# A nanobody against a Moorena SH3 domain-containing protein

The target is an SH3 domain-containing protein from an unclassified Moorena, possibly just one domain of it. Its binding site combines strands and loops.

Target sequence: MIRHFAPIALTLGILGFPLPISAANTPCYTVTRRSKITATPDGKIIGYVNKGGLYGQIAVARKHAHSSVTHVKLETNPNGWVVRGNLSKKSCPGTLTLGAQ

Starting nanobody (VHH): EVQLLESGGGLVQPGGSLRLSCAASGRTSDIYAMGWFRQAPGKGREFVATINWNIGRAYYGDSVKGRFTISRDNSKNTAYLQMNSLRAEDTAVYYCAALSGLYFNFFDGKSYPYWGQGTQVTVSS

In silico complex, binder last:
Amino acid sequence: MIRHFAPIALTLGILGFPLPISAANTPCYTVTRRSKITATPDGKIIGYVNKGGLYGQIAVARKHAHSSVTHVKLETNPNGWVVRGNLSKKSCPGTLTLGAQ
Amino acid sequence: EVQLLESGGGLVQPGGSLRLSCAASGRTSDIYAMGWFRQAPGKGREFVATINWNIGRAYYGDSVKGRFTISRDNSKNTAYLQMNSLRAEDTAVYYCAALSGLYFNFFDGKSYPYWGQGTQVTVSS
């Protein structure tokens, strides 16, 4: 009897990834001084953003897993990376919904 | 030179639902976001919801989160606001707005250069 093995996939659903809990406060940022918007952290300049405004966080960049944030990808126009030191963190009004595509 | 045309307002009982639509025409390629603001009698204009046109991220005011859903159909240049579990305090004129430009606050109506005419939503027994 050749048993390749009963599928042991029964335990795959318990990898411990947290399920989405109710909507979390998404960080927003106001710009503290006129800044470059770059395509990648410290990369090609694709635009500029003036002091002020309020922009949502898309992503953050760090040098290493436990280091501080160096850049934030923002919902600027165009969307892109801005140096963290030129940003002040704020709570976004309301709730981010990630399921809308 | 963007024109916005709202529809879907009306009178509804508490707990009911309405769906608002906002069709954009003109130079729609410049739209970065579309949103909804509302103004009740004797009050200032309140942020309701906004959706990033290109990536579909949505934000909601605290008073409507969990009850309202903003969505878009880019092929029709139309945003929708599904309003569920309506309450008397949701009674207002609802304005669609479109954001175009480089420097903005998504949540501040002053950042939105284009506005619809407004549609009345009345929640009353």

Numbering is sequential along each chain, rather than by an antibody scheme. All structures and binding effects here are computed, not measured. Each trial edits the template, the best binder so far.

## 1. G101S and Y103W

In the G101S/Y103W variant, the binder's predicted hold on the target is much weaker. In CDR3, G101 hydrogen-bonds through its backbone to target N77, and Y103 rests against target V49 and N50. Both replacements add bulk that may not fit, but the variant has no reliable pose to confirm this.

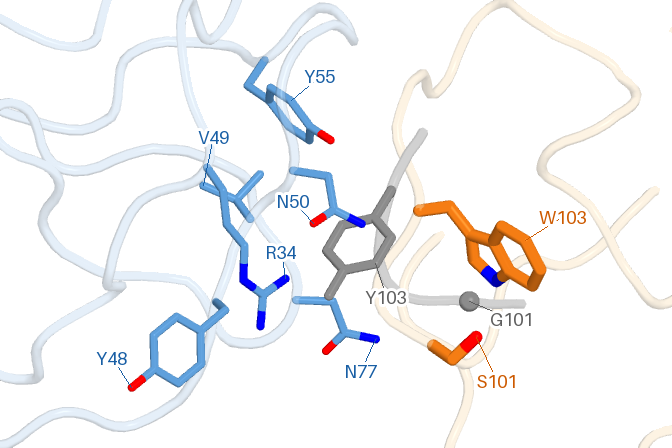
G101S and Y103W near target V49, N50 and N77, with old side chains gray, new ones orange and target residues blue. Only one of the repeated predictions is pictured each time, with dashes for its possible hydrogen bonds; some don't hold up in repeat predictions, and the text doesn't count them.

## 2. Y59W and Y103F

With Y59W and Y103F, the template is predicted to be outperformed. In CDR2, W59 keeps tyrosine's hydrogen bond to target E75, and its packing moves from E75 and L96 to a broader patch: target T26, C28, G56, C92 and G94 through L96. F103, lacking the hydroxyl, trades target V49 for G52 while staying on N50. The wider ring may help, though neither edit is isolated. This becomes the template.

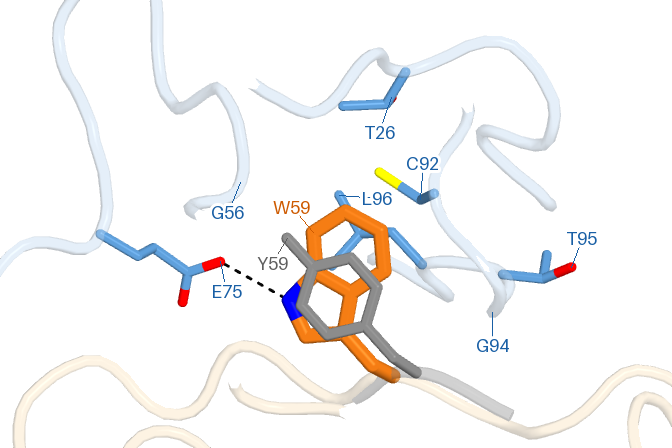
Y59W beside target T26, E75, C92 and L96.

## 3. N52D, A58S and F104Y

Variant N52D/A58S/F104Y is predicted to be strongly affinity-lowering, and its placement is uncertain. In the template, CDR2's N52 hydrogen-bonds to target E75, A58 pairs backbones with target T97, and CDR3's F104 lies on target Y55 and T76. Aspartate replaces a hydrogen-bond donor with a negative charge that could repel E75.

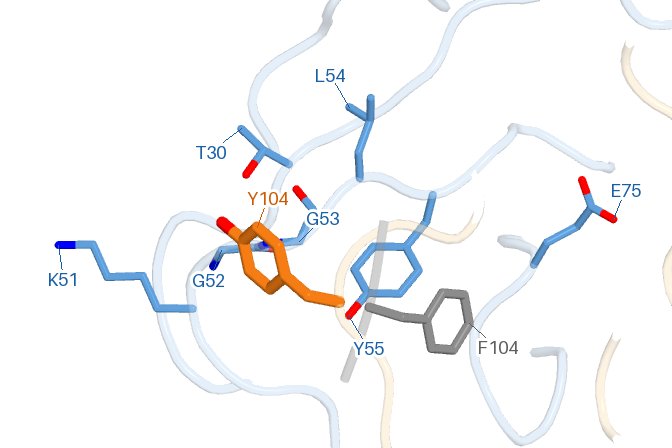
F104Y overlaid on the earlier pose, near target L54, Y55 and E75.

## 4. I51R, N52R and N105V

The I51R/N52R/N105V variant has a far weaker predicted hold. I51 in CDR2 has no steady target contact, N52 bonds to target E75, and N105 in CDR3 leans on target L54. Arginine could complement E75, but adjacent long, charged side chains may disrupt CDR2. No dependable pose emerges.

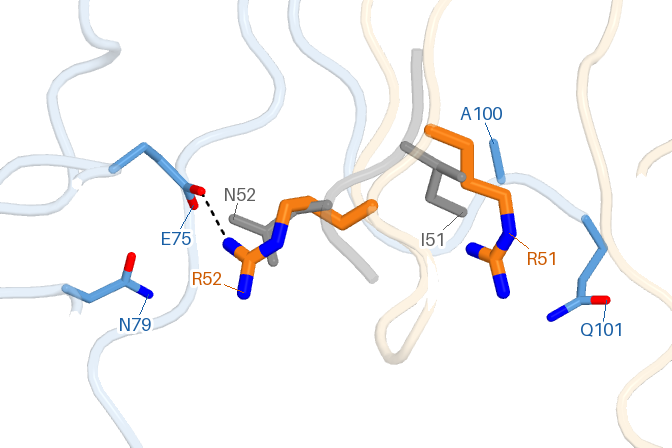
I51R and N52R near target E75 and N79.

## 5. Y32F, W59Y and F104S

If Y32F, W59Y and F104S go in, the template is expected to be surpassed. In CDR1, F32 gives up tyrosine's hydrogen bonds to target E75, T76 and N79 but still packs on T76 and N77. Y59 covers less surface than tryptophan and keeps the E75 bond. S104 abandons phenylalanine's contacts with target L54 and Y55, and its backbone bonds to T76.

The pose shifts. The binder's S100 and Y60 gain backbone bonds to target N77 and G94 respectively, while its R57 loses packing. The binder's F103 now sits among target I37, I46, G47, N77 and P78, its backbone bonding to Y55, T76 and N77. A smaller residue at 104 may let CDR3 settle this way. All three edits carry forward.

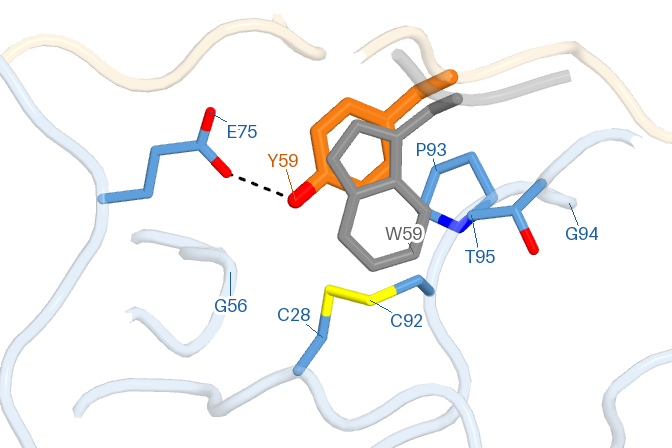
W59Y near target C28, E75, C92 and T95.

## 6. F32L, F103S and N105L

Variant F32L/F103S/N105L is modelled as sharply affinity-lowering, with no clear docking position. It removes F32's ring from target T76 and N77, and makes the residue against target L54 and Y55 nonpolar. Serine at 103 probably leaves the hydrophobic patch around target I37 and I46 uncovered.

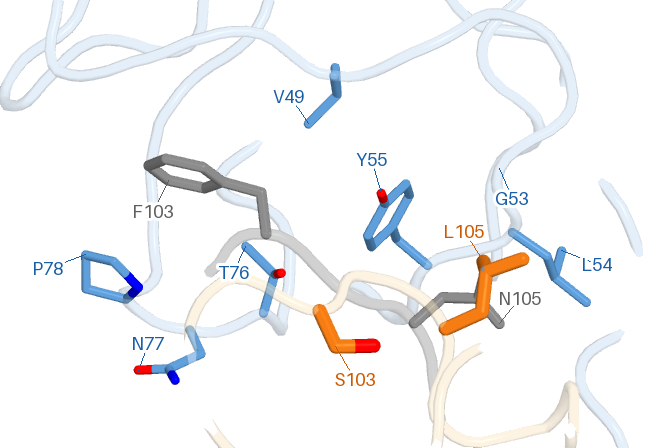
F103S and N105L laid onto the earlier pose, near target L54, Y55 and P78.

## 7. N52F and F107Y

In the N52F/F107Y variant, predicted binding is much weaker. Phenylalanine cannot reproduce N52's hydrogen bond to target E75. Tyrosine adds a hydroxyl where CDR3's F107 meets the nonpolar target residues C28, L54 and P93. Either could be costly, and the pose is too uncertain to say which.

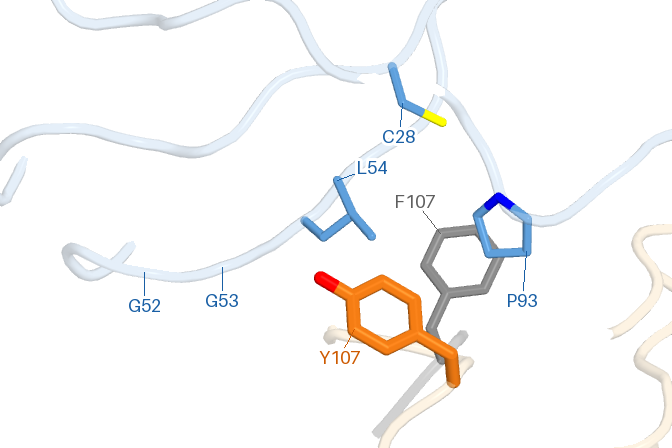
F107Y superposed on the earlier pose, beside target C28, L54 and P93.

## 8. L102T and S104T

With L102T and S104T, the template remains the better predicted binder. T102 only grazes target N77, where leucine packed, and T104 brushes target Y55 instead of bonding to T76. The binder's S100 and F103 also lose backbone bonds to N77 and T76 respectively. Threonine branches close to the backbone, which may disturb the fit of CDR3.

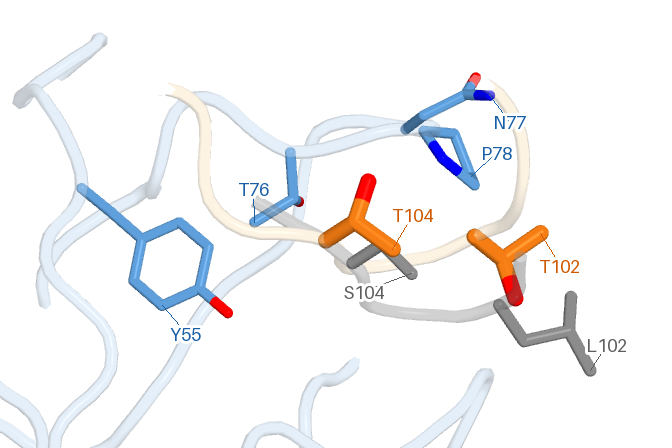
L102T and S104T near target Y55, T76 and N77.

## 9. F32N and S104W

Variant F32N/S104W is predicted to lower affinity greatly, and its binding mode is unresolved. Asparagine offers less packing surface than F32 to target T76 and N77. Tryptophan may be too large for the position where S104's backbone reaches T76.

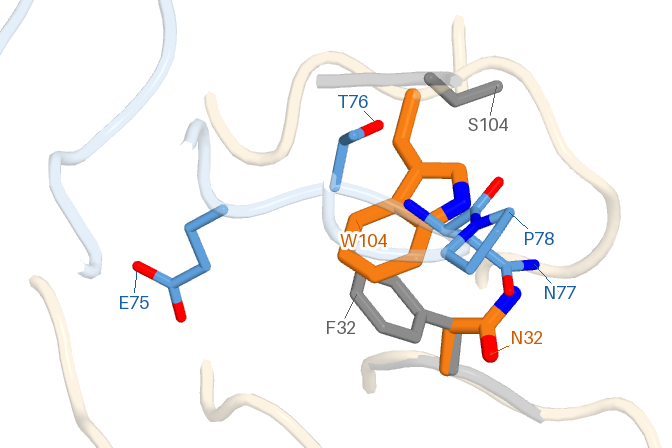
F32N and S104W placed on the earlier pose, near target E75 through P78.

## 10. R57Y, F103I and F106L

The R57Y/F103I/F106L variant has a much weaker modelled grip and no trustworthy pose. In CDR2, R57 forms a salt bridge with target E75, which tyrosine cannot, and bonds to target Q57's backbone. The CDR3 edits stay hydrophobic but remove rings from target I37 and I46 (F103) and from E75 (F106), so both charge and shape may matter.

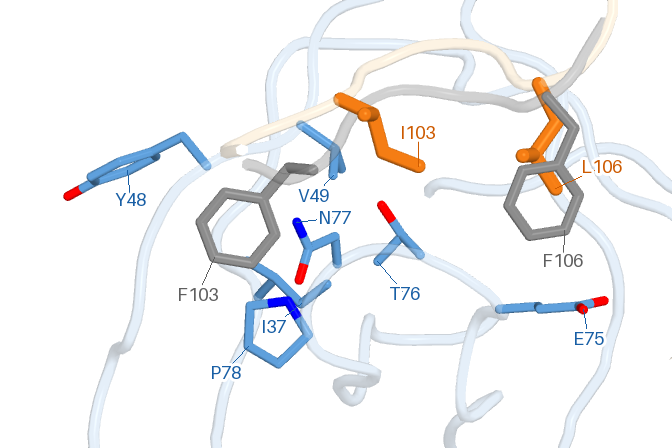
F103I and F106L overlaid on the earlier pose, near target I37, E75 and P78.

## 11. S104L, F106L and F107D

If S104L, F106L and F107D go in, the template is expected to bind far better than the variant, whose placement is unclear. Leucines replace the serine bonded to target T76 and the ring on target E75. Aspartate brings charge to F107's site on target C28, L54 and P93, where shedding water would probably be costly.

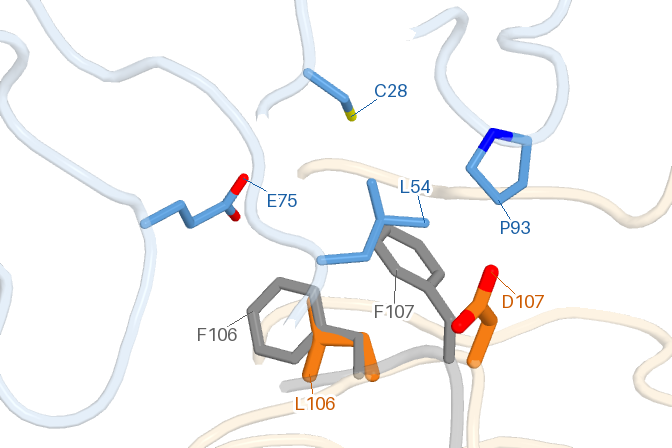
F106L and F107D laid onto the earlier pose, near target C28, L54, E75 and P93.

## 12. Y59R and F103Y

Variant Y59R/F103Y is computed to be strongly affinity-lowering, without a convincing pose. Arginine might pair with target E75, but lacks the ring that Y59 packs against target E75, C92 and T95. Tyrosine served at 103 in the starting pose, yet its hydroxyl may suit the present site near target I37 and I46 less well.

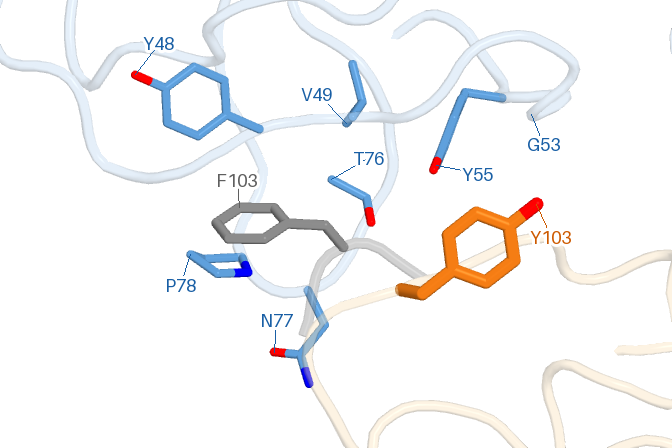
F103Y superposed on the earlier pose, near target Y55, N77 and P78.

## 13. F32I and L102I

In the F32I/L102I variant, the predicted hold is far weaker. Both original side chains lie against target N77, and F32 also meets T76. Isoleucine preserves their hydrophobicity, so shape may be the issue, though no reliable pose is available to explain the drop.

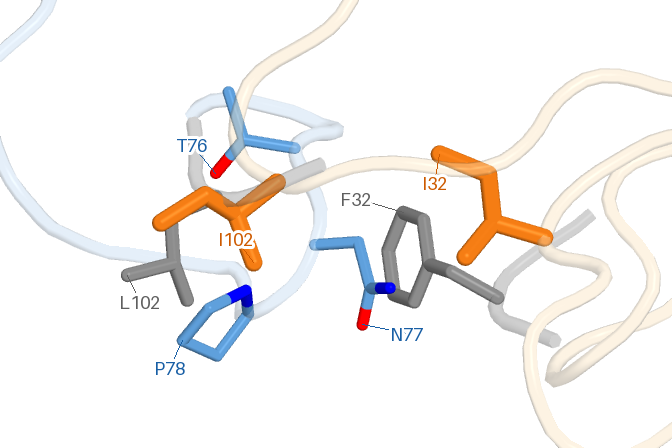
F32I and L102I near target T76, N77 and P78.

## 14. N105D and F106M

With N105D and F106M, the template is predicted to be outdone. N105 packs on target L54 and Y55, whereas D105 packs on G53 and L54 and hydrogen-bonds to L54's backbone. Flexible M106 keeps phenylalanine's contact with target E75. The binder's F107 gains target Y55, while its Y59 loses target T95. The added bond may anchor CDR3, though the edits are not tested separately. This is the new template.

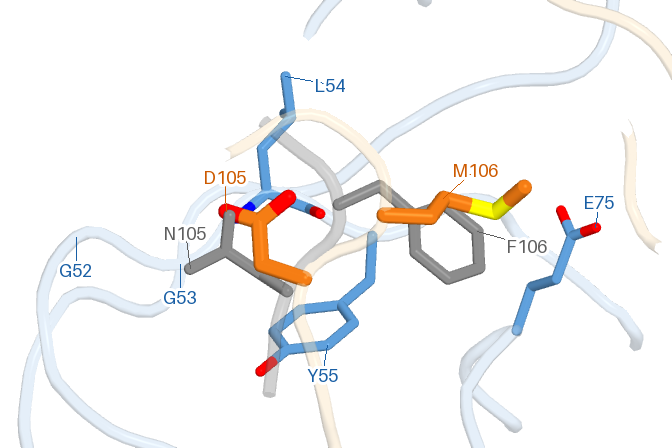
N105D and F106M beside target G53, L54, Y55 and E75.

## 15. N52G and S104R

Variant N52G/S104R is predicted to be affinity-lowering. Glycine loses N52's hydrogen bond to target E75, and R104 skims target Y55 without serine's backbone bond to T76. The binder's I55 picks up packing on E75, but its Y59 loses that packing and its S100 no longer bonds to target N77. Both CDR2 and CDR3 appear less well anchored.

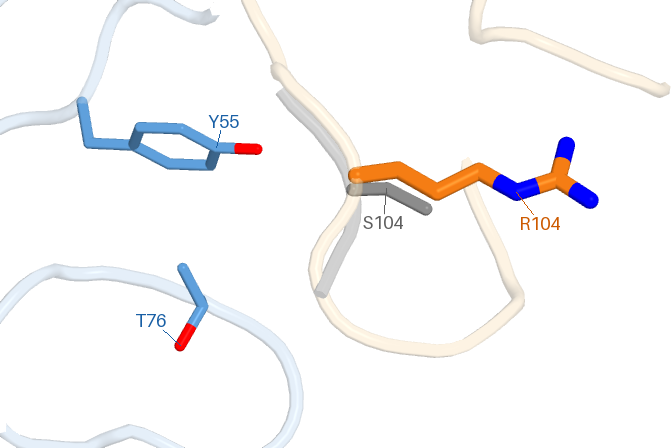
S104R near target Y55 and T76.

## 16. F32T and M106H

The F32T/M106H variant has a much weaker predicted hold. F32 spans target E75, T76 and N77, while T32 reaches only N77, adding a backbone bond there. H106 hardly meets E75, where methionine packed. The binder's S100 and S104 lose their bonds to this loop, and its F103 rearranges against T76. Reduced nonpolar cover may loosen the surrounding hydrogen bonds.

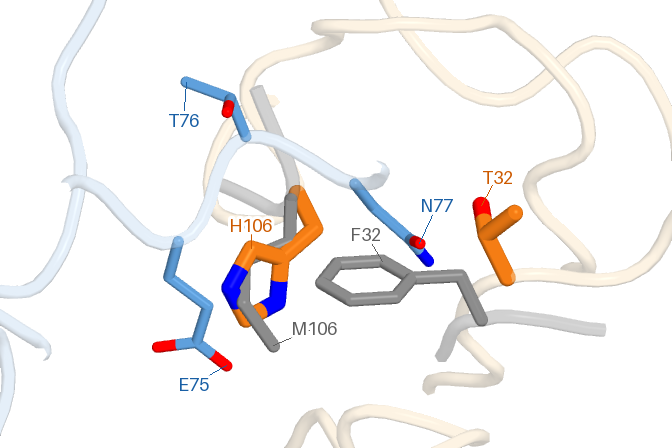
F32T and M106H beside target E75, T76 and N77.

## 17. D105T and F107E

If D105T and F107E go in, the template is expected to stay far ahead. Threonine may not reach target L54's backbone as D105 does, and glutamate puts charge where F107 covers target C28, L54, Y55 and P93. The variant's pose is undetermined.

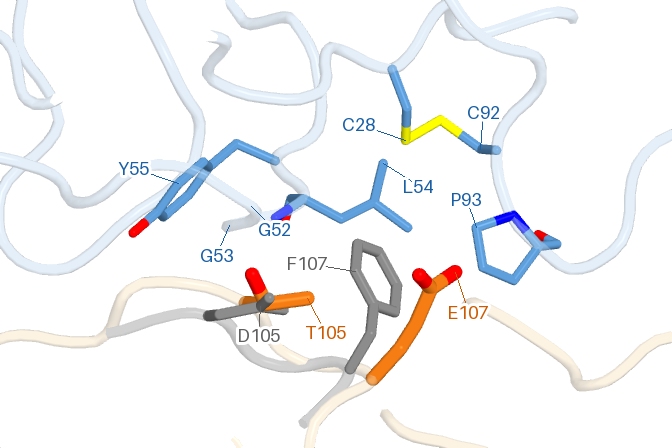
D105T and F107E placed on the earlier pose, near target C28, L54, Y55 and P93.

## 18. F32T, N52R and R57N

Variant F32T/N52R/R57N is modelled as severely affinity-lowering, with no settled pose. All three original residues contact target E75: F32 by packing, N52 by a hydrogen bond and R57 by a salt bridge. Moving the arginine from 57 to 52 preserves net charge but probably not that geometry.

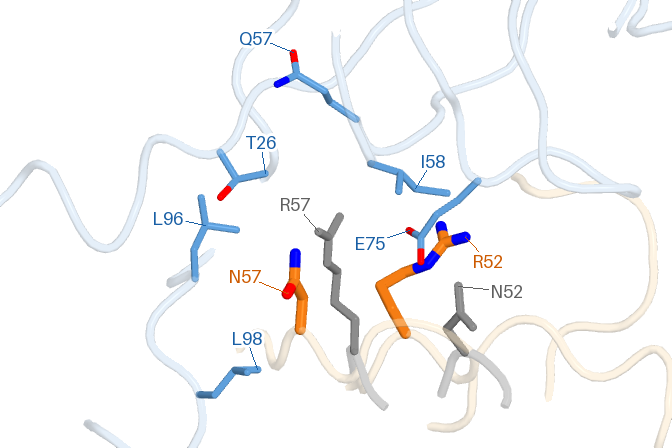
N52R and R57N overlaid on the earlier pose, near target Q57, I58 and E75.

## What the target wants

The best design comes from trial 14 and differs from the start by Y32F, Y103F, F104S, N105D and F106M. It is predicted to bind far better, with a confidently modelled interface.

Final sequence: EVQLLESGGGLVQPGGSLRLSCAASGRTSDIFAMGWFRQAPGKGREFVATINWNIGRAYYGDSVKGRFTISRDNSKNTAYLQMNSLRAEDTAVYYCAALSGLFSDMFDGKSYPYWGQGTQVTVSS

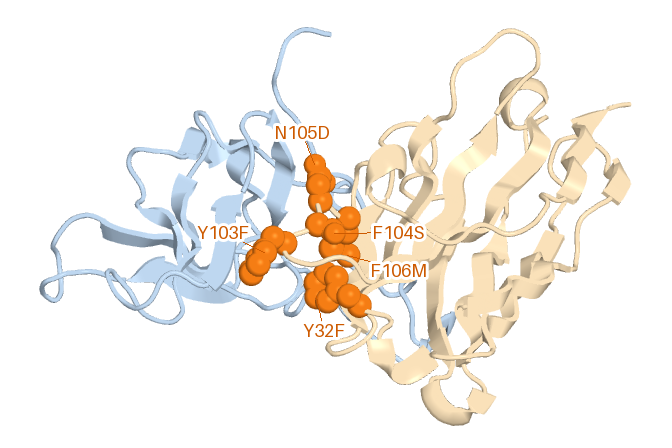
The final complex, with the target pale blue, the binder pale orange and side chains that differ from the start as orange spheres.

Every trial combines edits, so preferences at single positions are inferences. Around target E75, the predictions favor a binder with hydrogen-bonding N52, positively charged R57, an aromatic donor at 59 (tyrosine or tryptophan), and methionine or phenylalanine at 106.

Along target T76 and N77, they favor an aromatic residue at binder position 32, backbone bonds from S100, F103 and S104, and leucine kept at 102. In the final pose, 104 appears to need a small, unbranched side chain.

The nonpolar patches favor phenylalanine: binder F103 against target I37, I46 and P78, and binder F107 against target C28, L54, Y55 and P93. Between them, the binder's D105 bonds to target L54's backbone.

The predictions argue against replacing N52 or R57, removing the rings at 32 or 103, enlarging S104, using branched residues at 105, or adding a hydroxyl or negative charge at 107.